# Shaping a minibinder against a PqqD family protein

The starting design is a helical minibinder of 86 residues that rests its second and third helices against a PqqD family protein from Mesorhizobium.

Target sequence: MPLSDVYAVASRDIVFESFDGEAVVLDLSNGKYFGFSDSGSKVWQALSSGVGTEALIRSAAGRIDAAAIEAFITQLVEFGLLAPSSATPLPSFDDLPAALAAASEPLHVSVHDDLADLIIVDPIHEVEEPLGWPAVKQVS

Starting binder sequence: LFFFLKDFKKVKTEKEFRKFMKNFLKYLRKKYGASNQQLLKLIKMLMKIMKDMKPGPGEEEPFDEKAKEIGMKRFLQIIINFAKSQ

Structure prediction before any mutation:
């Protein structure tokens, strides 16, 4: 129930891509993956980077209610994506207020298990992605 | 790989797209040994394509056909880029 001052990604099993566009998070322990709304993606990026909860709420003032942020964080903890941390909270990103103001969707995270059998069956495929794979971030 | 363009053309809704996405990713895993990191990036790109084709929030609502043409070009580029990396 009570929020922590700062959070961290819950475990090494949580891998994610949150740059360029909307975030996707994959939990290797159970094969679930998570999609985010545009505002949810920015909040995920901040929280997973160690931005303090209070700094995040200030960055969202006038755009997203503190109660909505608290509920969203609670969801992420319940899904096992974030955990309370004892680290020193980081200040917010300089561009986070503008990014949240530009977002058109409410905070939302969706959970999907339709790929779980695919993900779990290949558990130790630690292949570095070839650098020859074109950067999907350039257009995405 | 390119035979998935035919499958993409048949997809009309988010529900069908998720089945298409599963089949496509399963094929990449089986045929090319795609890593979980590669799948994560592909999921991100495919979900963006799907979201951009939806006229509204319903998962059984038909895609906008003009947006689907754009989505198909984006999917073709994904295929080309993946094939080059192999």

Binder helix 3 crosses the target's strands, where L40, I43 and M47 cover a hydrophobic patch that includes target V24, L26 and Y33. Binder K44 and K51 pair with nearby glutamates, while helix 2 meets the target from H112 to L118. All structures and binding effects described here are computed, not measured.

Each candidate makes substitutions in the template, the best binder so far.

## R18M/K51E

Problem: R18 in helix 2 hydrogen-bonds to target Y33 and H112, and K51 in helix 3 forms salt bridges with target E22 and E105. What do methionine and glutamate do in their place?

Solution: The candidate is predicted to bind more weakly and has no reliable pose. Glutamate probably repels the acidic partners of K51, though losing the arginine's hydrogen bonds may also matter.

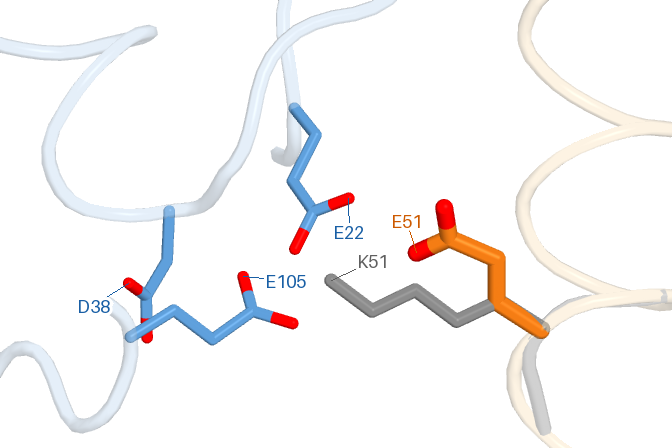
K51E overlaid on the template's pose near target E22, D38 and E105, with the old side chain gray, the new one orange and target residues blue. The close-ups each come from a single predicted structure, whose polar contacts are dashed; the text follows the consensus of the predictions, so the two can differ.

## N81L

Problem: N81 in helix 4 makes no lasting contact with the target. Does a leucine here matter?

Solution: The substitution is predicted to be harmful. The binder's placement becomes uncertain, and the contacts do not explain why.

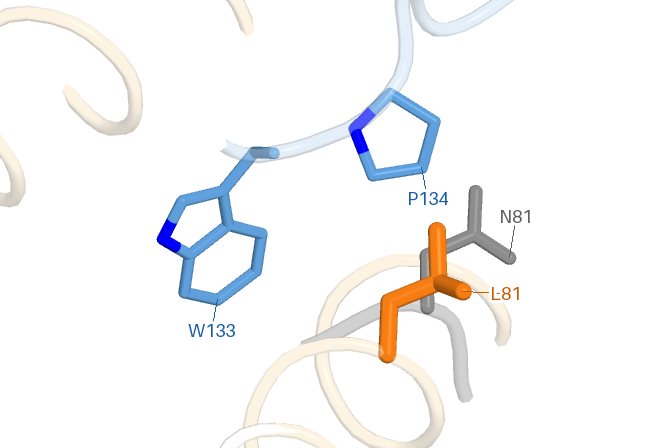
N81L with target W133 and P134.

## N36L/K44A

Problem: In helix 3, N36 touches target L28. K44 lies against target V24, forms a salt bridge with E17 and hydrogen-bonds to the backbone of F19 and D20. What happens when both become nonpolar?

Solution: This candidate is expected to be a stronger binder and becomes the template. L36 only grazes target L28, and A44 rests on V24. The pose shifts, bringing binder K41, M45 and M47 against target E17, F19 and V24, respectively, while binder L40 leaves V24. Alanine may let the helix settle closer, although this pair alone cannot assign the credit.

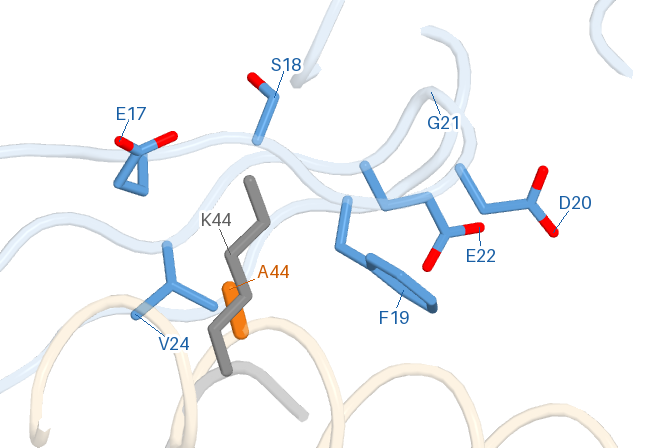
K44A with target E17, F19, D20 and V24.

## G33L/I43E

Problem: Binder G33 lies in a loop with no steady target partner, while I43 in helix 3 nestles against target Y33 and L115. How do leucine and glutamate fare?

Solution: Binding is predicted to be much weaker, with no dependable pose. Burying a charge in a hydrophobic patch is the likely cost, though the loop may also need glycine's flexibility.

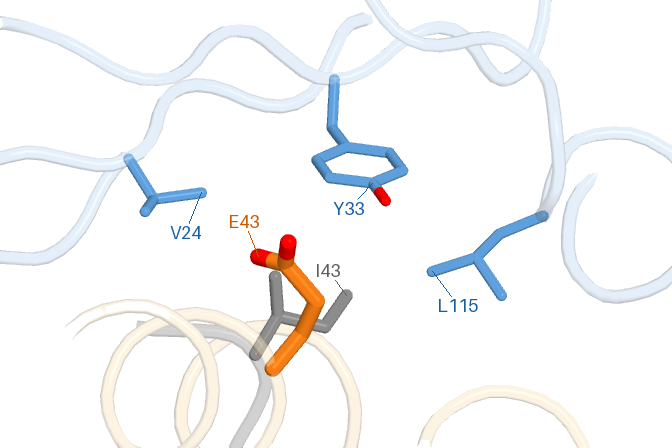
I43E overlaid on the template's pose, with target V24, Y33 and L115.

## G33S/A44Y

Problem: Serine replaces the same loop glycine, and tyrosine replaces A44, which touches target V24. What follows?

Solution: The pair is predicted to be deleterious. Y44 reaches target F19, E22 and V24, but the pose shifts. Binder Q37 gains a hydrogen bond to target E17 and L40 changes partners, while K41 and M45 lose their contacts with target E17 and F19. The ring seems to fit only by displacing the helix, though serine's share is unknown.

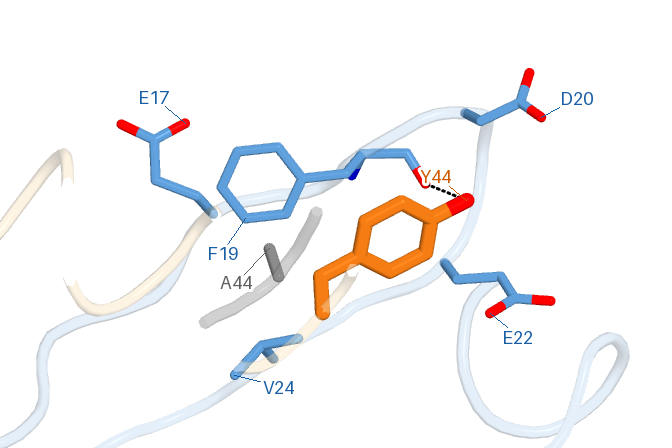
A44Y with target F19, E22 and V24.

## K48M

Problem: K48 in helix 3 lies along target F19, D20 and E22, forming a salt bridge with E22. Can methionine stand in?

Solution: The candidate is expected to be a far weaker binder, and its position is unresolved. Methionine offers similar length without charge, which suggests that the positive charge matters beside these acidic residues.

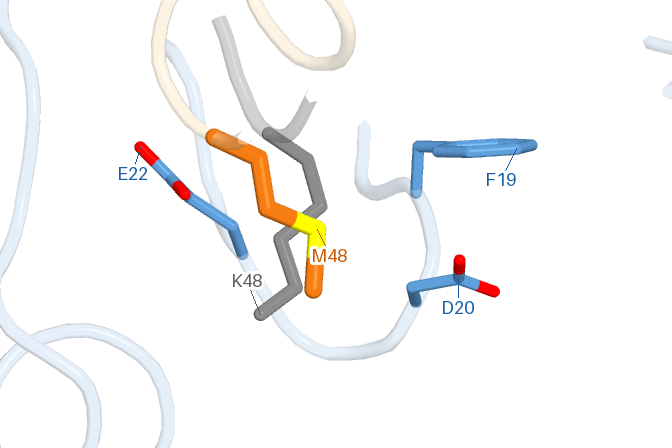
K48M with target F19, D20 and E22.

## R74Q

Problem: R74 reaches from helix 4 to form a salt bridge with target D20. What is the effect of glutamine?

Solution: Weaker binding is predicted. Q74 has no stable target contact, and binder R18 loses its hold on target Y33 and H112. Binder K48 picks up a salt bridge to D20, apparently without making up the loss.

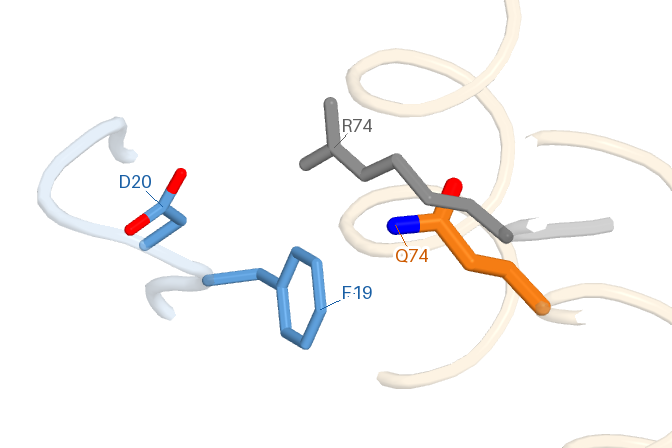
R74Q with target F19 and D20.

## M45R/K51Y

Problem: In helix 3, M45 leans on target F19, and K51 pairs with target E22 and E105. How do arginine and tyrosine compare?

Solution: Together they are predicted to be very harmful, and no clear pose emerges. Tyrosine cannot form the salt bridges, and arginine may suit the phenyl ring less well than methionine does. Either could be responsible.

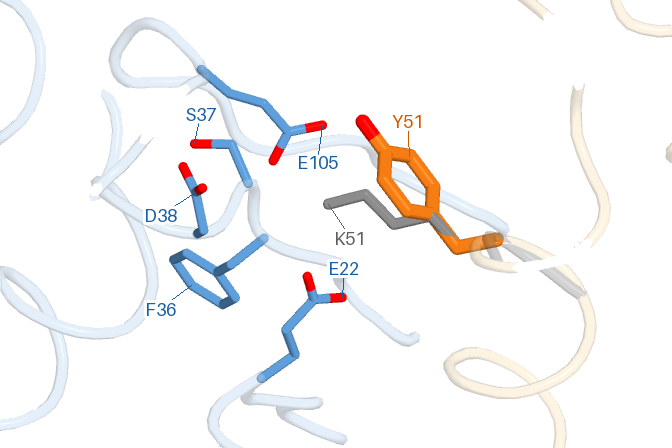
K51Y overlaid on the template's pose, with target E22, D38 and E105.

## A44I

Problem: A44 sets its methyl group against target V24. What does the larger isoleucine do here?

Solution: This candidate is predicted to bind far more weakly and cannot be placed reliably. Isoleucine branches close to the backbone, so it probably crowds the gap between helix 3 and the target's strands.

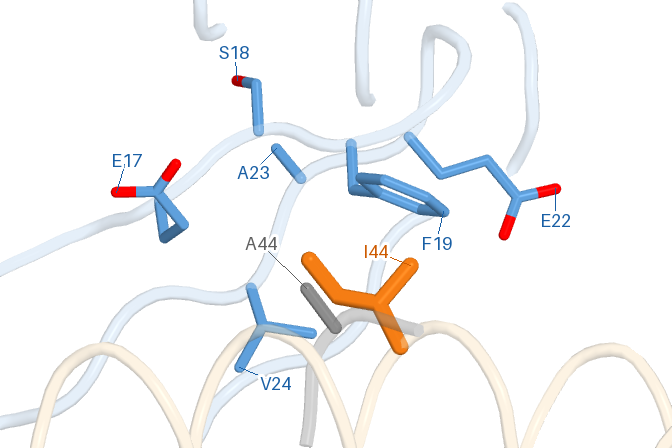
A44I with target E17, F19, E22 and V24.

## L36Y/A44L

Problem: Binder L36 brushes target L28, and A44 meets V24. What comes of tyrosine and leucine at these helix 3 sites?

Solution: The combination is predicted to be strongly deleterious, leaving the pose uncertain. Crowding at position 44 would agree with the isoleucine result, but the tyrosine may contribute.

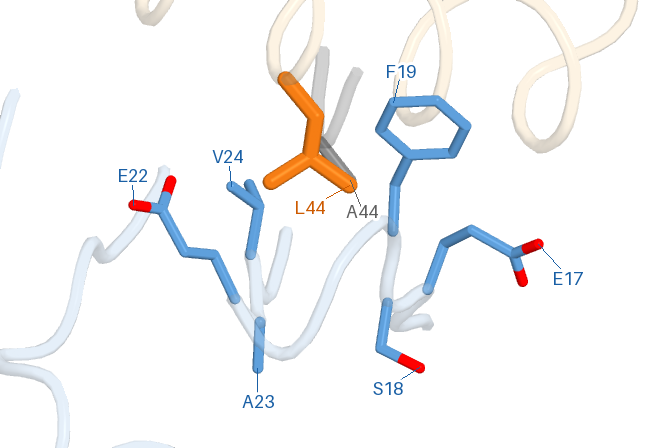
A44L with target E17, F19, E22 and V24.

## L39R/M45R

Problem: In helix 3, L39 lightly touches target L118, and M45 contacts target F19. What if both become arginine?

Solution: A much weaker binder is expected, with no settled pose. Although the target has many acidic residues, these positions face hydrophobic ones, where added charge is probably costly.

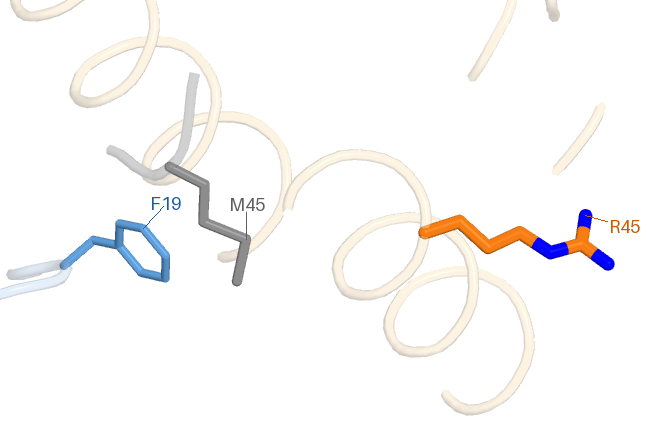
M45R overlaid on the template's pose, with target F19.

## V11P/P55K

Problem: V11 and P55 sit in binder loops, neither in sustained contact with the target. Does adding one proline and exchanging the other for lysine change anything?

Solution: The pair is predicted to be beneficial and joins the template. Neither new residue engages the target, and binder R18 loses its hydrogen bonds to target Y33 and H112. The contacts do not explain the gain; altered loop shape or overall charge might.

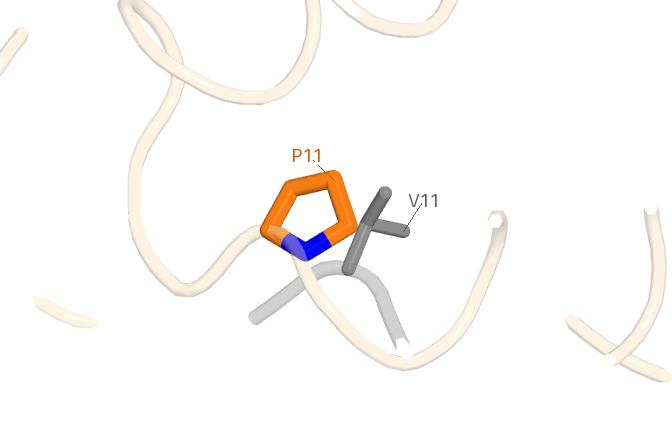
V11P, with no target residue close enough to show.

## N23D

Problem: N23 in helix 2 has no regular partner on the target. How does the similarly sized aspartate fare?

Solution: The substitution is predicted to be very harmful, although D23 also lacks a steady target contact. The contacts offer no explanation, but longer-range repulsion from the acidic target is possible.

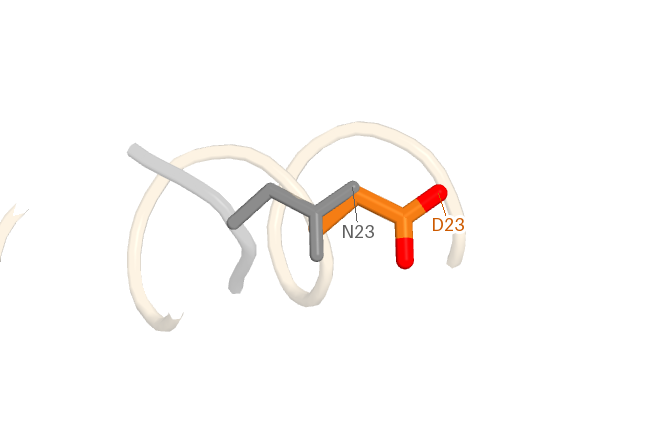
N23D, with no target residue near enough to draw.

## A44F/K48N

Problem: Binder A44 touches target V24, while K48, a turn along the helix, contacts F19 and D20 and pairs with E22. What do phenylalanine and asparagine bring?

Solution: The candidate is predicted to bind much more weakly and lacks a trustworthy pose. Added bulk at 44 and lost charge at 48 both resemble earlier unfavorable substitutions, so both may contribute.

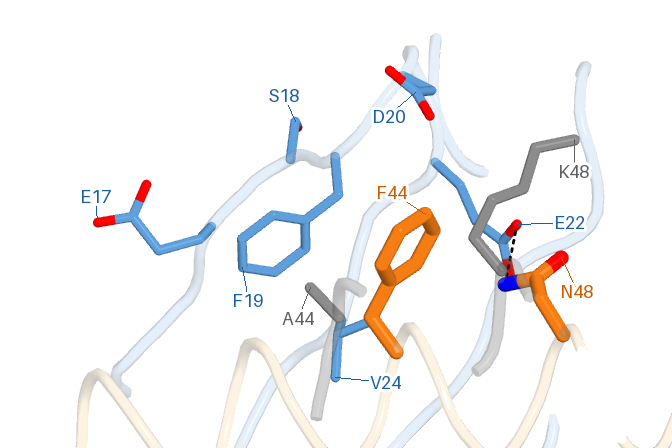
A44F/K48N with target F19, D20, E22 and V24.

## R18E/K41Y

Problem: Binder R18 now touches target H112 and forms a salt bridge with D114, and K41 in helix 3 lies against target E17. What happens with glutamate and tyrosine?

Solution: Far weaker binding is predicted, with no well-defined placement. Both substitutions remove a positive charge near an acidic residue, and E18 may also repel target D114.

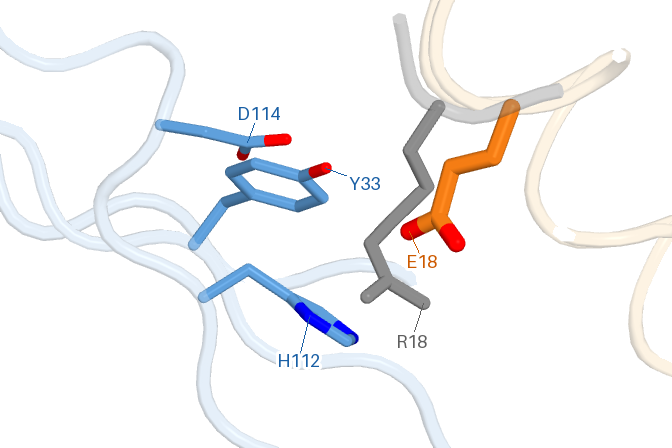
R18E overlaid on the template's pose, with target Y33, H112 and D114.

## M47L/R74K

Problem: M47 in helix 3 spans target V24 and Y33, and R74 pairs with target D20. Are leucine and lysine equivalent replacements?

Solution: They are predicted to be strongly deleterious together. L47 keeps Y33 but loses V24, and K74 does not hold D20. Binder M21 also leaves target Y33, while R18 regains a hydrogen bond to it. Both replacements have less reach, which may matter despite their similar chemistry.

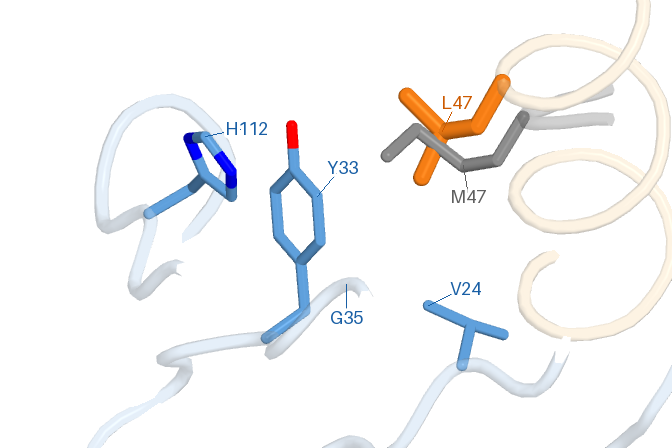
M47L with target V24, Y33 and H112.

## R74V

Problem: What happens when R74, the helix 4 partner of target D20, becomes a small hydrophobic valine?

Solution: The candidate is expected to be a much weaker binder. V74 merely skims target F19. Binder K48 pairs with D20, and R18 recovers its hydrogen bonds to Y33 and H112, but these apparently cannot replace the salt bridge from position 74.

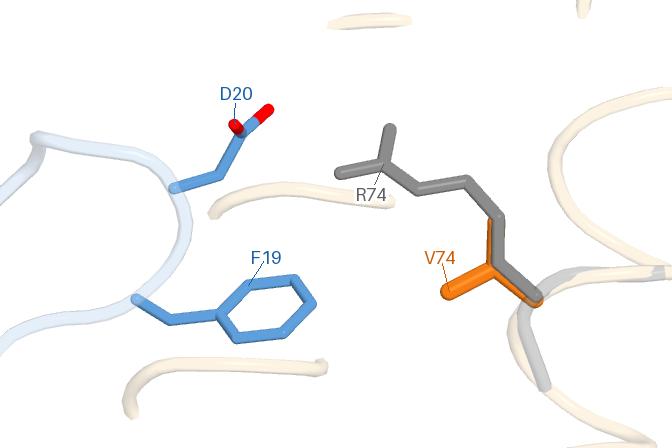
R74V with target F19 and D20.

## L36N

Problem: L36 in helix 3 now rests against target I119. What does restoring the original asparagine do?

Solution: The candidate is predicted to bind far more tightly and becomes the template. N36 contacts both target L28 and I119, and binder R29 gains a hydrogen bond to the backbone of target L118. The compact polar side chain may fit this spot better than leucine. This also suggests that K44A drove the earlier gain from N36L/K44A.

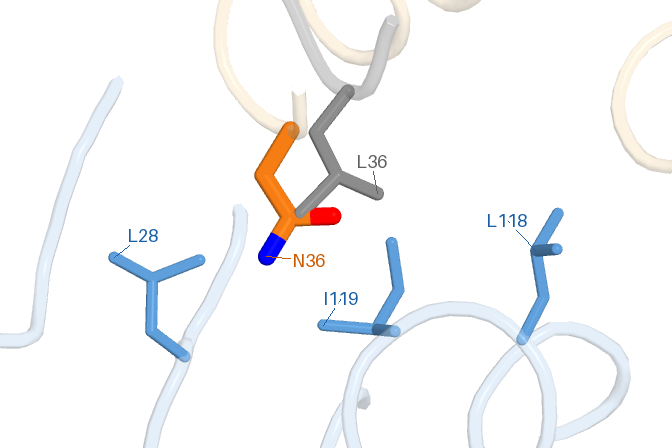
L36N with target L28, L118 and I119.

## V11P/K44A/P55K

The best design overall carries these three substitutions and is predicted to bind far more tightly than the start, with a confidently modelled interface.

Final binder sequence: LFFFLKDFKKPKTEKEFRKFMKNFLKYLRKKYGASNQQLLKLIAMLMKIMKDMKKGPGEEEPFDEKAKEIGMKRFLQIIINFAKSQ

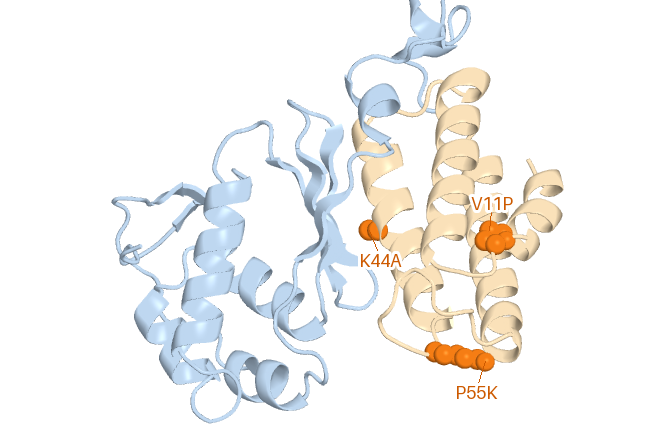
The final complex, with the target pale blue, the binder pale orange and the side chains of V11P/K44A/P55K as orange spheres.

The predictions favor a hydrophobic face on helix 3 that fits closely against the target's strands. Binder L40, I43, M45 and M47 cover target V15, F19, V24, L26 and Y33, and small alanine is the best residue tried at 44. Beside them, binder M21 meets target Y33, while K22, L25, R29 and L39 engage the stretch around L115 and L118. At 36, asparagine is preferred to leucine.

Around this core, the predictions favor long, positively charged side chains: lysine at 48 near target D20 and E22, and arginine at 74 for D20. Binder R18, K41 and K51 also appear worth keeping, though they are changed only in pairs. The predictions argue against bulk at 44, charges on the hydrophobic face and new acidic residues. Positions outside the interface deserve care too, since N23D and N81L are predicted to be harmful and the loop pair V11P/P55K helpful.